The target was LrpC, a helix-turn-helix transcriptional regulator.

Target sequence: MPQKAELDRVDRALLAALSKNARASGAALAAEVGVAESTVSLRLRRLQSLGTVKGYRVDVDLASLGVSLQALIAIRLVKHDRSEIDAFRNAVPHLPGVLGVFHVAGAEDYLLHVAARDAEELRQFVLAHLTGHPAVAHTETNLIFEYADGDGWQSLVG

The site combined a strand and its adjoining loop, running from Thr139 to Glu146, with a helical surface around Ala119 and Arg123. It offered backbone groups for hydrogen bonding, acidic side chains such as Glu140, and hydrophobic ones such as Leu69, Leu143 and Phe145.

The starting design was an 89-residue minibinder: GEEAEYRALFKLLARLPGVDKKKAEEAANRLDAPDILAEAQRAVKKAPDVKTTEEVLAEVQKHKKKAKGEVRRFFELAESVLKLALWDQ

A model of the two together, with the target as the first chain:
């Protein structure tokens, strides 16, 4: 079995600091955590090589770009065999405006998190990519009226 | 002011058939625009009355043009709910 890396106090403090400000300098991180800058550099490189730090992304306010509508679209597939699910799963994240894809259990098979400029663009997305798709039996579009970030993952790992 | 515009939004959406009047009033008392928008979308998905929906949409659009800030955003969301419902007809 591959060895599983364990995170220590320094690793967790670095992850916490980066969660507040991913552009924090090595000097600022070192001061906050109480270690040398060289330790910060080595630990961050290790956290990236282990896959614990998956990368860095800018968090963009889409409304500032004119993309002010978001929805969760529930999808039920016509066929539930593996090859049909795999084909749909592989294609759907690449559709324009898709922010995320959730394969779920229950009455629906998938939830798509989608962004659009307005209702007309959202309608065209559903028509072009979902209701016209032979594998799709049903869709339900639920507009998102409010979103709030959660407190995140840190309390889960001590 | 802004509170008057929120109450106008609640009153307009409460005209939609299927909107629970008690829930609409509770949302209005709390100025809870997301709550009334969710109620409105649920109501129009079941059995939209096209004429009433079109009338409410026209009023929502009038208020949207005058509204500013966050309350304008809620009128825009209401507009989207109603347009999508009419499209499904």
């Amino acid at each position: 079995m591959p060895q599983k890396a364990e995170l220590d106090r320094v690793d967790r403090a670095l992850l916490a600091a980066l969660s507040k400000n991913a552009r924090a300098s090595g000097a600022a991180l070192a001061a906050e955590v109480g270690v040398a800058e060289s330790t910060v550099s080595l630990r961050l490189r290790r956290l990236q090589s282990l896959g614990t730090v998956k990368g860095y992304r800018v968090d963009v306010d889409l409304a500032s770009l004119g993309v002010s509508l978001q929805a969760l679209i529930a999808i039920r597939l016509v066929k539930h065999d593996r090859s049909e699910i795999d084909a749909f799963r592989n294609a759907v994240p690449h559709l324009p405006g898709v922010l995320g894809v959730f394969h779920v259990a229950g009455a629906e098979d998938y939830l798509l998190h989608v962004a659009a400029r307005d209702a007309e663009e959202l309608r065209q997305f559903v028509l072009a990519h979902l209701t016209g798709h032979p594998a799709v039996a049903h869709t339900e579009t639920n507009l998102i009226f409010e979103y709030a970030d959660g407190d995140g993952w840190q309390s889960l790992v001590g | 002011g802004e509170e008057a515009e929120y109450r106008a939004l609640f009153k307009l959406l409460a005209r939609l058939p299927g909107v629970d009047k008690k829930k609409a009033e509770e949302a209005a008392n709390r100025l809870d625009a997301p709550d009334i928008l969710a109620e409105a979308q649920r109501a129009v998905k079941k059995a939209p009355d096209v004429k009433t929906t079109e009338e409410v949409l026209a009023e929502v659009q009038k208020h949207k043009k005058k509204a500013k800030g966050e309350v304008r955003r809620f009128f825009e969301l209401a507009e989207s709910v109603l347009k999508l419902a009419l499209w499904d007809q």

On binder helix 3, Pro34 lay against target Glu146, Leu37 and Ala38 met target Phe145, and Gln41 and Lys45 made polar contacts along the strand. On binder helix 5, Leu77 and Val81 also met Phe145, while Lys83, Leu84 and Trp87 faced the target's helix. All structures and outcomes here were computed, and none was measured by experiment. Every substitution was made in the binder, and each mutant was built on and compared with the baseline, the best design up to that point.

## Mutant 1

Against the target, the Lys45 to Asp form was predicted to perform worse than the baseline. Lys45 had formed a salt bridge with target Glu140 and hydrogen bonds to Asn142 and the Thr141 backbone. The mutant could not be placed reliably, but a short, acidic side chain probably lacked the reach for those bonds and was repelled by Glu140. Lys45 stayed.

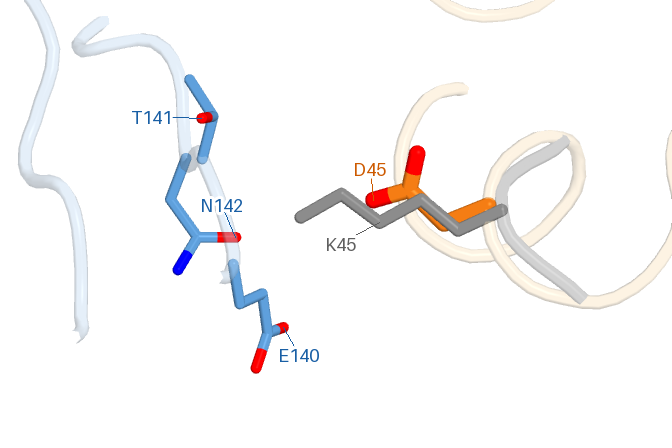
Lys45 to Asp near target Glu140, Thr141 and Asn142, with the old side chain gray, the new one orange and target residues blue. These views use one predicted model apiece and draw its polar contacts as dashes; the discussion ignores those that don't recur across predictions.

## Mutant 2

The Leu84 to His change hurt predicted binding badly and was dropped. Leucine had rested against target Ala119 and Leu143, and with histidine no dependable binding arrangement emerged. A polar, rigid ring was likely a poor match for that nonpolar patch.

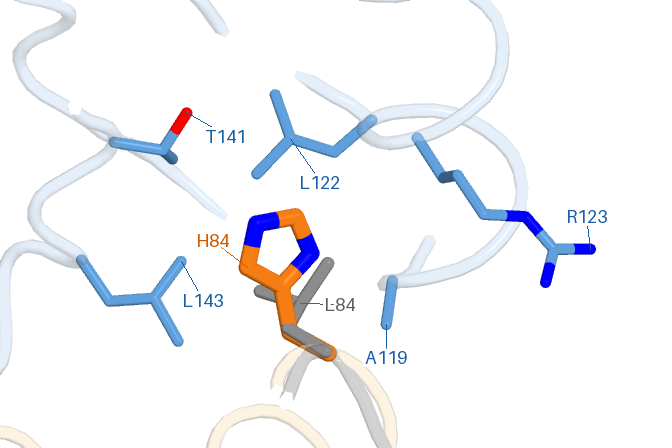
Leu84 to His, laid onto the earlier pose, with target Ala119, Leu122, Arg123, Thr141 and Leu143.

## Mutant 3

The takeaway for Pro34 to Glu, Leu37 to Glu and Leu77 to Pro was that predicted binding deteriorated sharply. Pro34 had touched target Glu146, and both leucines had touched target Phe145. The mutant's position on the target was uncertain. Repulsion from Glu146, a charge against the aromatic ring and a proline within helix 5 were all plausible causes, but they could not be separated. The baseline stood.

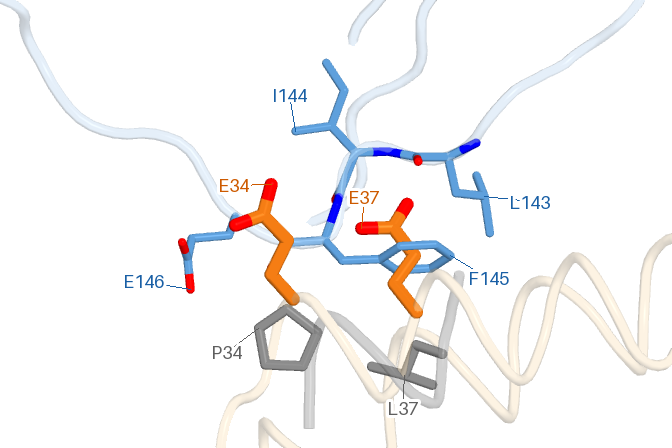
Leu37 to Glu and Pro34 to Glu, laid onto the earlier pose, with target Leu143 through Glu146.

## Mutant 4

If tested, Asp88 to Glu was expected to come out ahead of the baseline. Aspartate had made no consistent contact, whereas glutamate just grazed target Thr141. Binder Leu84 meanwhile lost its contact with target Ala119. The extra methylene may have helped the carboxylate reach the strand, although so light a touch hardly explained the gain. Glu88 was carried forward.

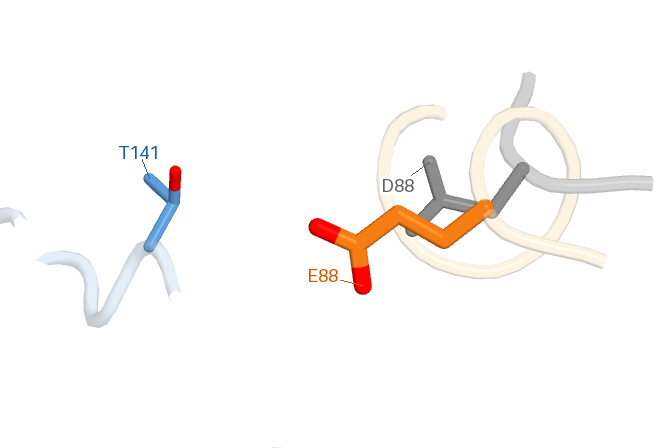
Asp88 to Glu with target Thr141.

## Mutant 5

The Lys83 to Leu form performed better than the baseline in the prediction. Lys83 had paired with target Glu120 in the starting design, but it had no stable partner in the current baseline. Leucine settled against target Ala119, so the gain plausibly came from trading an idle charge for a hydrophobic contact. Leu83 was kept.

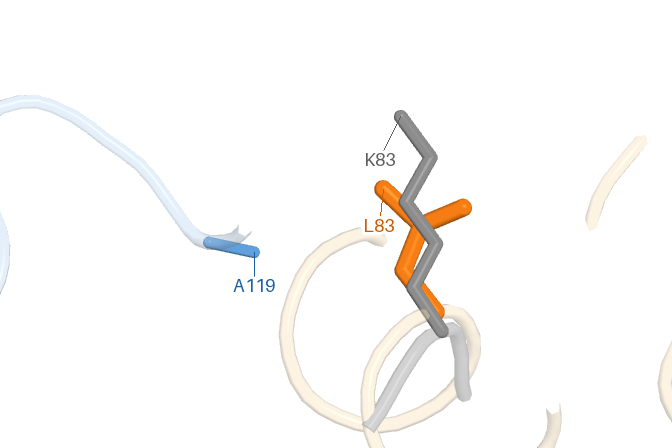
Lys83 to Leu with target Ala119.

## Mutant 6

The Ser80 to Ala change hurt modelled binding. Both side chains lay against target Leu69, and binder Pro34 even gained a contact with target Phe145. The contacts did not explain why removing the hydroxyl was costly. The baseline retained serine.

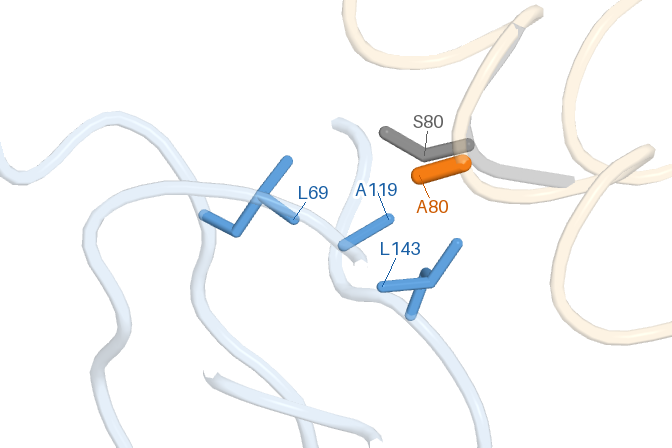
Ser80 to Ala with target Leu69, Ala119 and Leu143.

## Mutant 7

For Leu37 to Ile, the finding was that computed binding deteriorated greatly. Leucine had leaned on target Phe145, and its isomer left the binder without a trustworthy placement. Hydrophobicity was essentially unchanged, which suggested that this baseline was sensitive to side-chain shape beside the ring. Leu37 stayed.

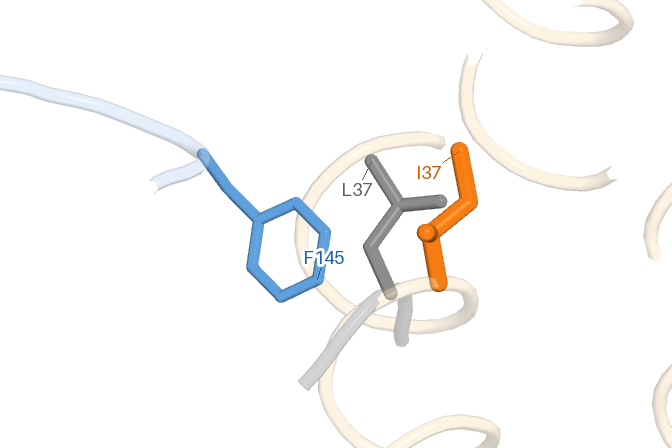
Leu37 to Ile with target Phe145.

## Mutant 8

A mutant carrying Pro34 to Trp, Gln41 to Met and Lys45 to Arg was expected to finish far behind the baseline. Gln41 had hydrogen-bonded to the backbone of target Thr141 and Leu143, which a methionine side chain could not be expected to reproduce. Tryptophan added bulk where proline had met target Glu146, and arginine kept the charge facing target Glu140 but changed its geometry. With no reliable model of the complex, blame could not be assigned, and none of the substitutions was kept.

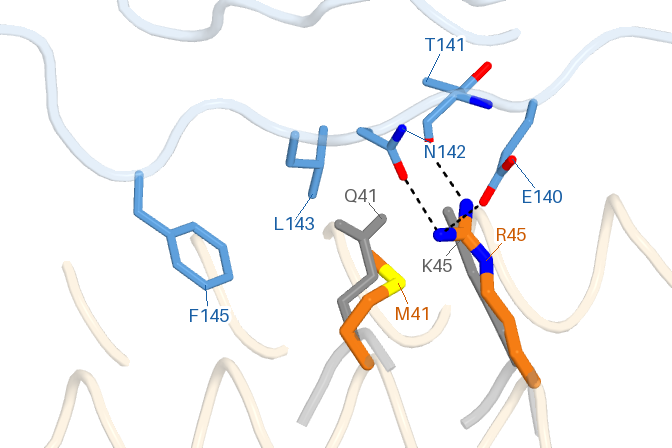
Lys45 to Arg and Gln41 to Met with target Glu140 through Leu143 and Phe145.

## Mutant 9

The form with Gln41 to Asn, Arg73 to Trp and Leu77 to Val was predicted to perform far worse than the baseline and was set aside. How it would sit on the target was unresolved. Asparagine may have been too short for the backbone bonds of Gln41, and valine too small to replace Leu77 against target Phe145. Arg73 had made no lasting contact, but an effect of the bulky tryptophan could not be excluded.

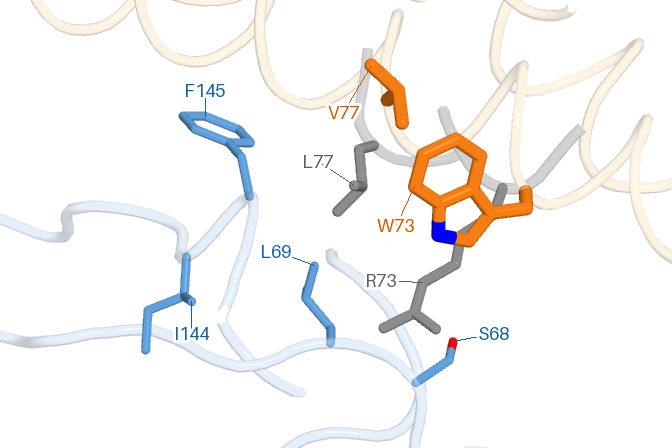
Arg73 to Trp and Leu77 to Val, laid onto the earlier pose, with target Ser68, Leu69, Ile144 and Phe145.

## Mutant 10

Together, Phe74 to Ile and Ser80 to Ala hurt predicted binding. Phe74 had brushed target Phe145 and isoleucine lost that touch, while position 80 remained against target Leu69. Since Ser80 to Ala had already been unfavorable alone on this baseline, the result said little about Phe74. The baseline was unchanged.

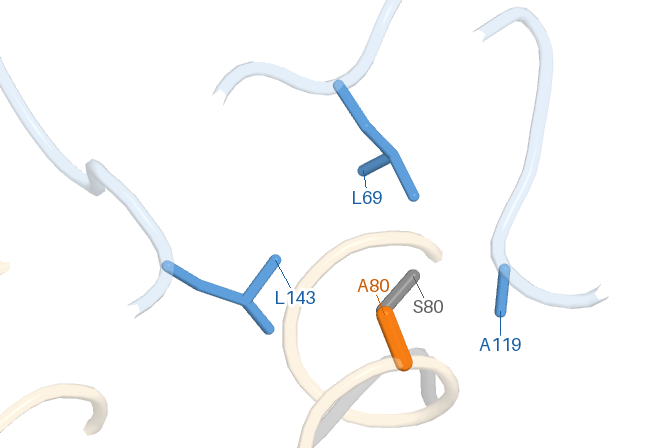
Ser80 to Ala with target Leu69, Ala119 and Leu143.

## Mutant 11

The takeaway for Pro34 to Ala was a steep deterioration in modelled binding. Alanine met target Glu146 as proline had, so the contacts offered no explanation. Proline's constrained ring may have helped to shape this part of helix 3. Pro34 stayed.

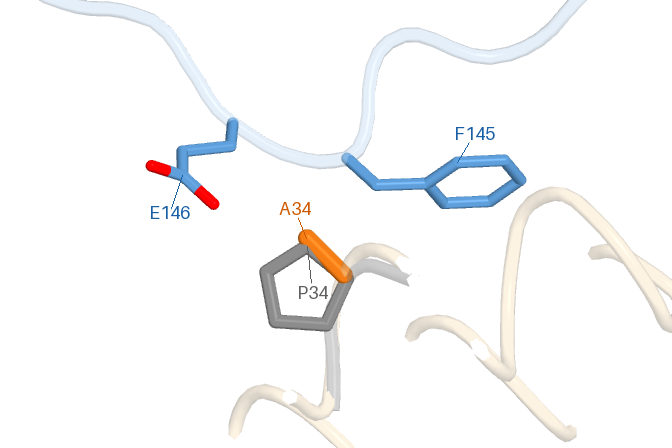
Pro34 to Ala with target Phe145 and Glu146.

## Mutant 12

If tested, Gln41 to Met with Lys45 to Asn was expected to fall far behind the baseline. Methionine preserved the nonpolar contacts with target Leu143 and Phe145 but lost the backbone hydrogen bonds. Asparagine kept none of lysine's links to target Glu140, Thr141 and Asn142. The pair was discarded, and the result suggested that nonpolar contact alone could not replace the polar bonds along the strand.

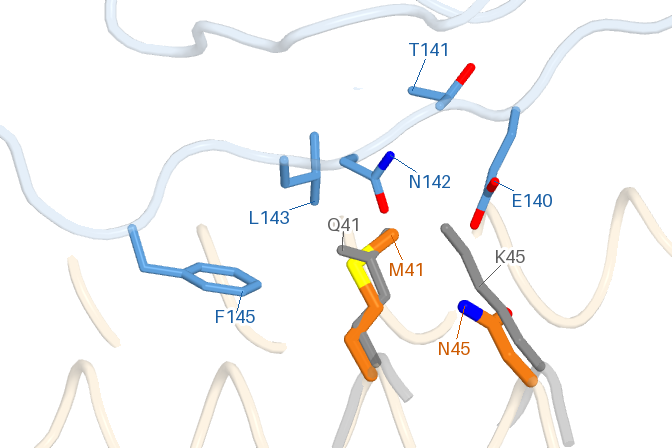
Gln41 to Met and Lys45 to Asn with target Glu140 through Leu143 and Phe145.

## Mutant 13

Against the target, the form with Leu31 to Gly, Ser80 to Ala and Trp87 to Leu was computed to perform better than the baseline. Trp87 had covered target Ala119, Glu120 and Arg123, whereas leucine sat farther along that helix, on the hydrophobic Val126 and Leu127. Position 80 moved from target Leu69 to Ala119 and Leu143. Loop position 31 had no regular contact in either form.

Elsewhere, binder Glu76 reached target Leu69, Arg73 hydrogen-bonded to the target's Phe145 backbone, and Lys45 pressed against target Glu140. Binder Gln41 lost its bond to the Thr141 backbone, and Leu84 left target Leu143. This looked like a shift of helix 5 across the site, which might explain why alanine at position 80 was now acceptable. No single substitution could be credited, and all three were carried forward.

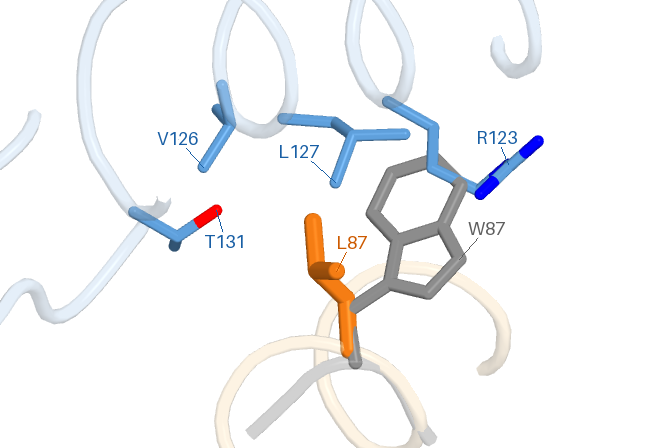
Trp87 to Leu, with the old binder laid onto the new pose, beside target Arg123, Val126, Leu127 and Thr131.

## Mutant 14

The combination of Leu37 to Met, Gln41 to His and Leu77 to Trp was about neutral for predicted binding and was not adopted. Methionine still met target Phe145, and tryptophan kept target Leu143 and Phe145 but lost Leu69. Histidine retained a hydrogen bond to target Asn142 and exchanged the Leu143 backbone for Glu140. Binder Pro34 gained contact with Phe145, while binder Lys45 and Arg73 lost their bonds to Asn142 and Phe145, respectively. Each substituted position kept its broad chemical character, which may explain the tolerance, although gains and losses could also have cancelled.

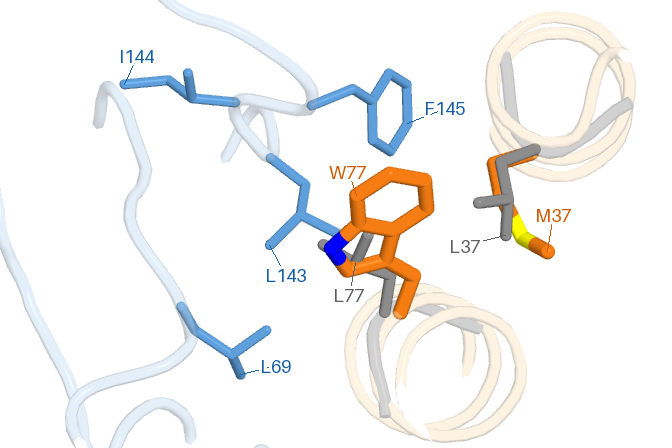
Leu77 to Trp and Leu37 to Met with target Leu69, Leu143, Ile144 and Phe145.

## Mutant 15

For Leu37 to Val, the conclusion was that computed binding held roughly steady. Valine maintained the contact with target Phe145, and binder Pro34 moved from target Glu146 to Phe145. Valine branches near the backbone just as isoleucine does, so branching alone could not account for mutant 7. The rearranged baseline may have been more forgiving. Leu37 was retained.

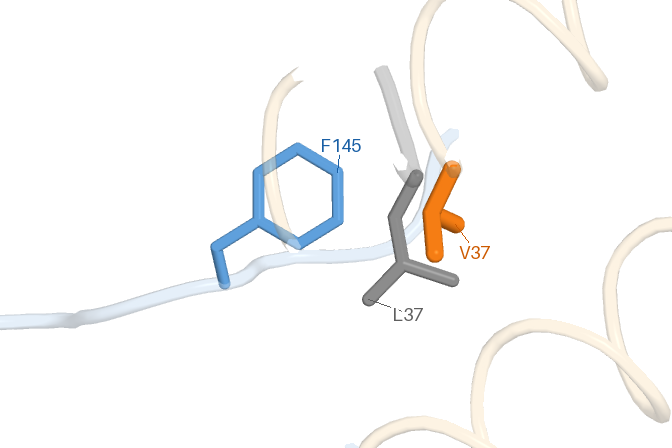
Leu37 to Val with target Phe145.

## Mutant 16

In a test, Arg73 to Asn with Leu84 to Ile was expected to come out ahead of the baseline. Position 73 gave up its hydrogen bond to the target's Phe145 backbone and only skimmed target Ser68. Isoleucine kept leucine's contacts with target Leu122, Val126 and Thr141, but not Arg123. Binder Gln41 regained its bond to the Thr141 backbone, and Lys45 eased its close packing against target Glu140. A better seating along the strand was one possible reason, though neither substitution was isolated. Both were kept.

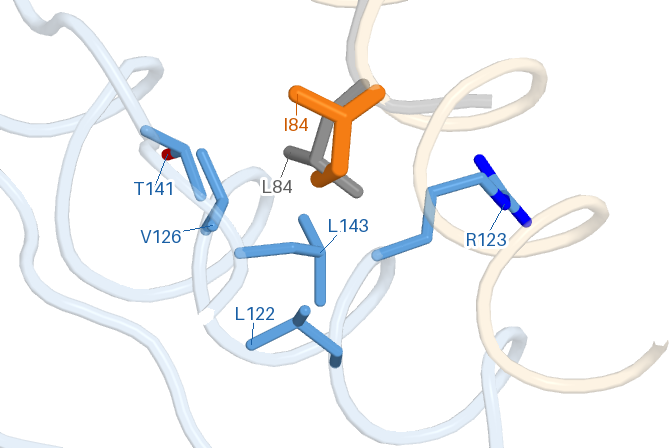
Leu84 to Ile with target Leu122, Arg123, Val126, Thr141 and Leu143.

## Mutant 17

The Ala38 to Val form was predicted to perform about on a par with the baseline. Both residues touched target Phe145, so there seemed to be room for the added methyl groups but little to gain from them. Ala38 stayed.

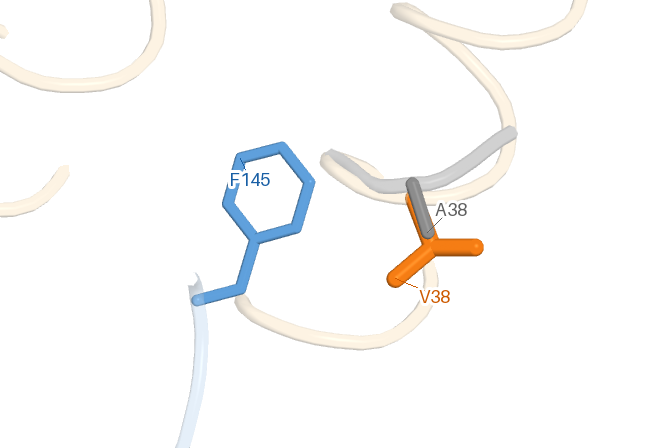
Ala38 to Val with target Phe145.

## Final design

The best design overall was mutant 16: GEEAEYRALFKLLARLPGVDKKKAEEAANRGDAPDILAEAQRAVKKAPDVKTTEEVLAEVQKHKKKAKGEVRNFFELAEAVLLIALLEQ

It carried Leu31 to Gly, Arg73 to Asn, Ser80 to Ala, Lys83 to Leu, Leu84 to Ile, Trp87 to Leu and Asp88 to Glu. Its predicted binding was far better than that of the starting design, and its interface was modelled with confidence. Helix 3 made the same contacts as at the start, while helix 5 engaged a broader surface. Binder Glu88, at first a marginal contact, now hydrogen-bonded to target Thr139 and Thr141.

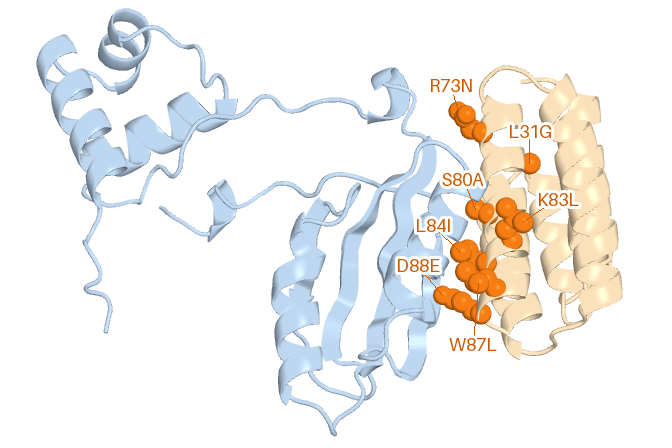
The final complex, with the target pale blue, the binder pale orange and side chains that differ from the start as orange spheres.

## What the target wanted

Along the target's strand, the predictions favored polar side chains with enough reach: Gln41 for the backbone of target Thr141 and Leu143, and a positive Lys45 for target Glu140. Histidine at 41 was tolerated in one combination. Around target Phe145 and Glu146, they favored a nonpolar cluster of binder Leu37, Ala38, Leu77 and Val81, with Pro34 at its edge. Size within that cluster was somewhat flexible in the later baselines.

Facing the target's helix, the predictions favored an aliphatic surface of binder Ala80, Leu83, Ile84 and Leu87, followed by a glutamate at 88 long enough to reach the strand. Of these, only Leu83 and Glu88 were shown to help individually, and Ala80 was unfavorable when introduced alone.

The predictions argued against an acid at binder position 45, histidine at 84, alanine in place of Pro34 and, on the baseline where it was tried, isoleucine at 37. They also disfavored combinations that stripped the polar bonds from positions 41 and 45, or that brought acidic side chains and a helix-breaking proline into the cluster around target Phe145.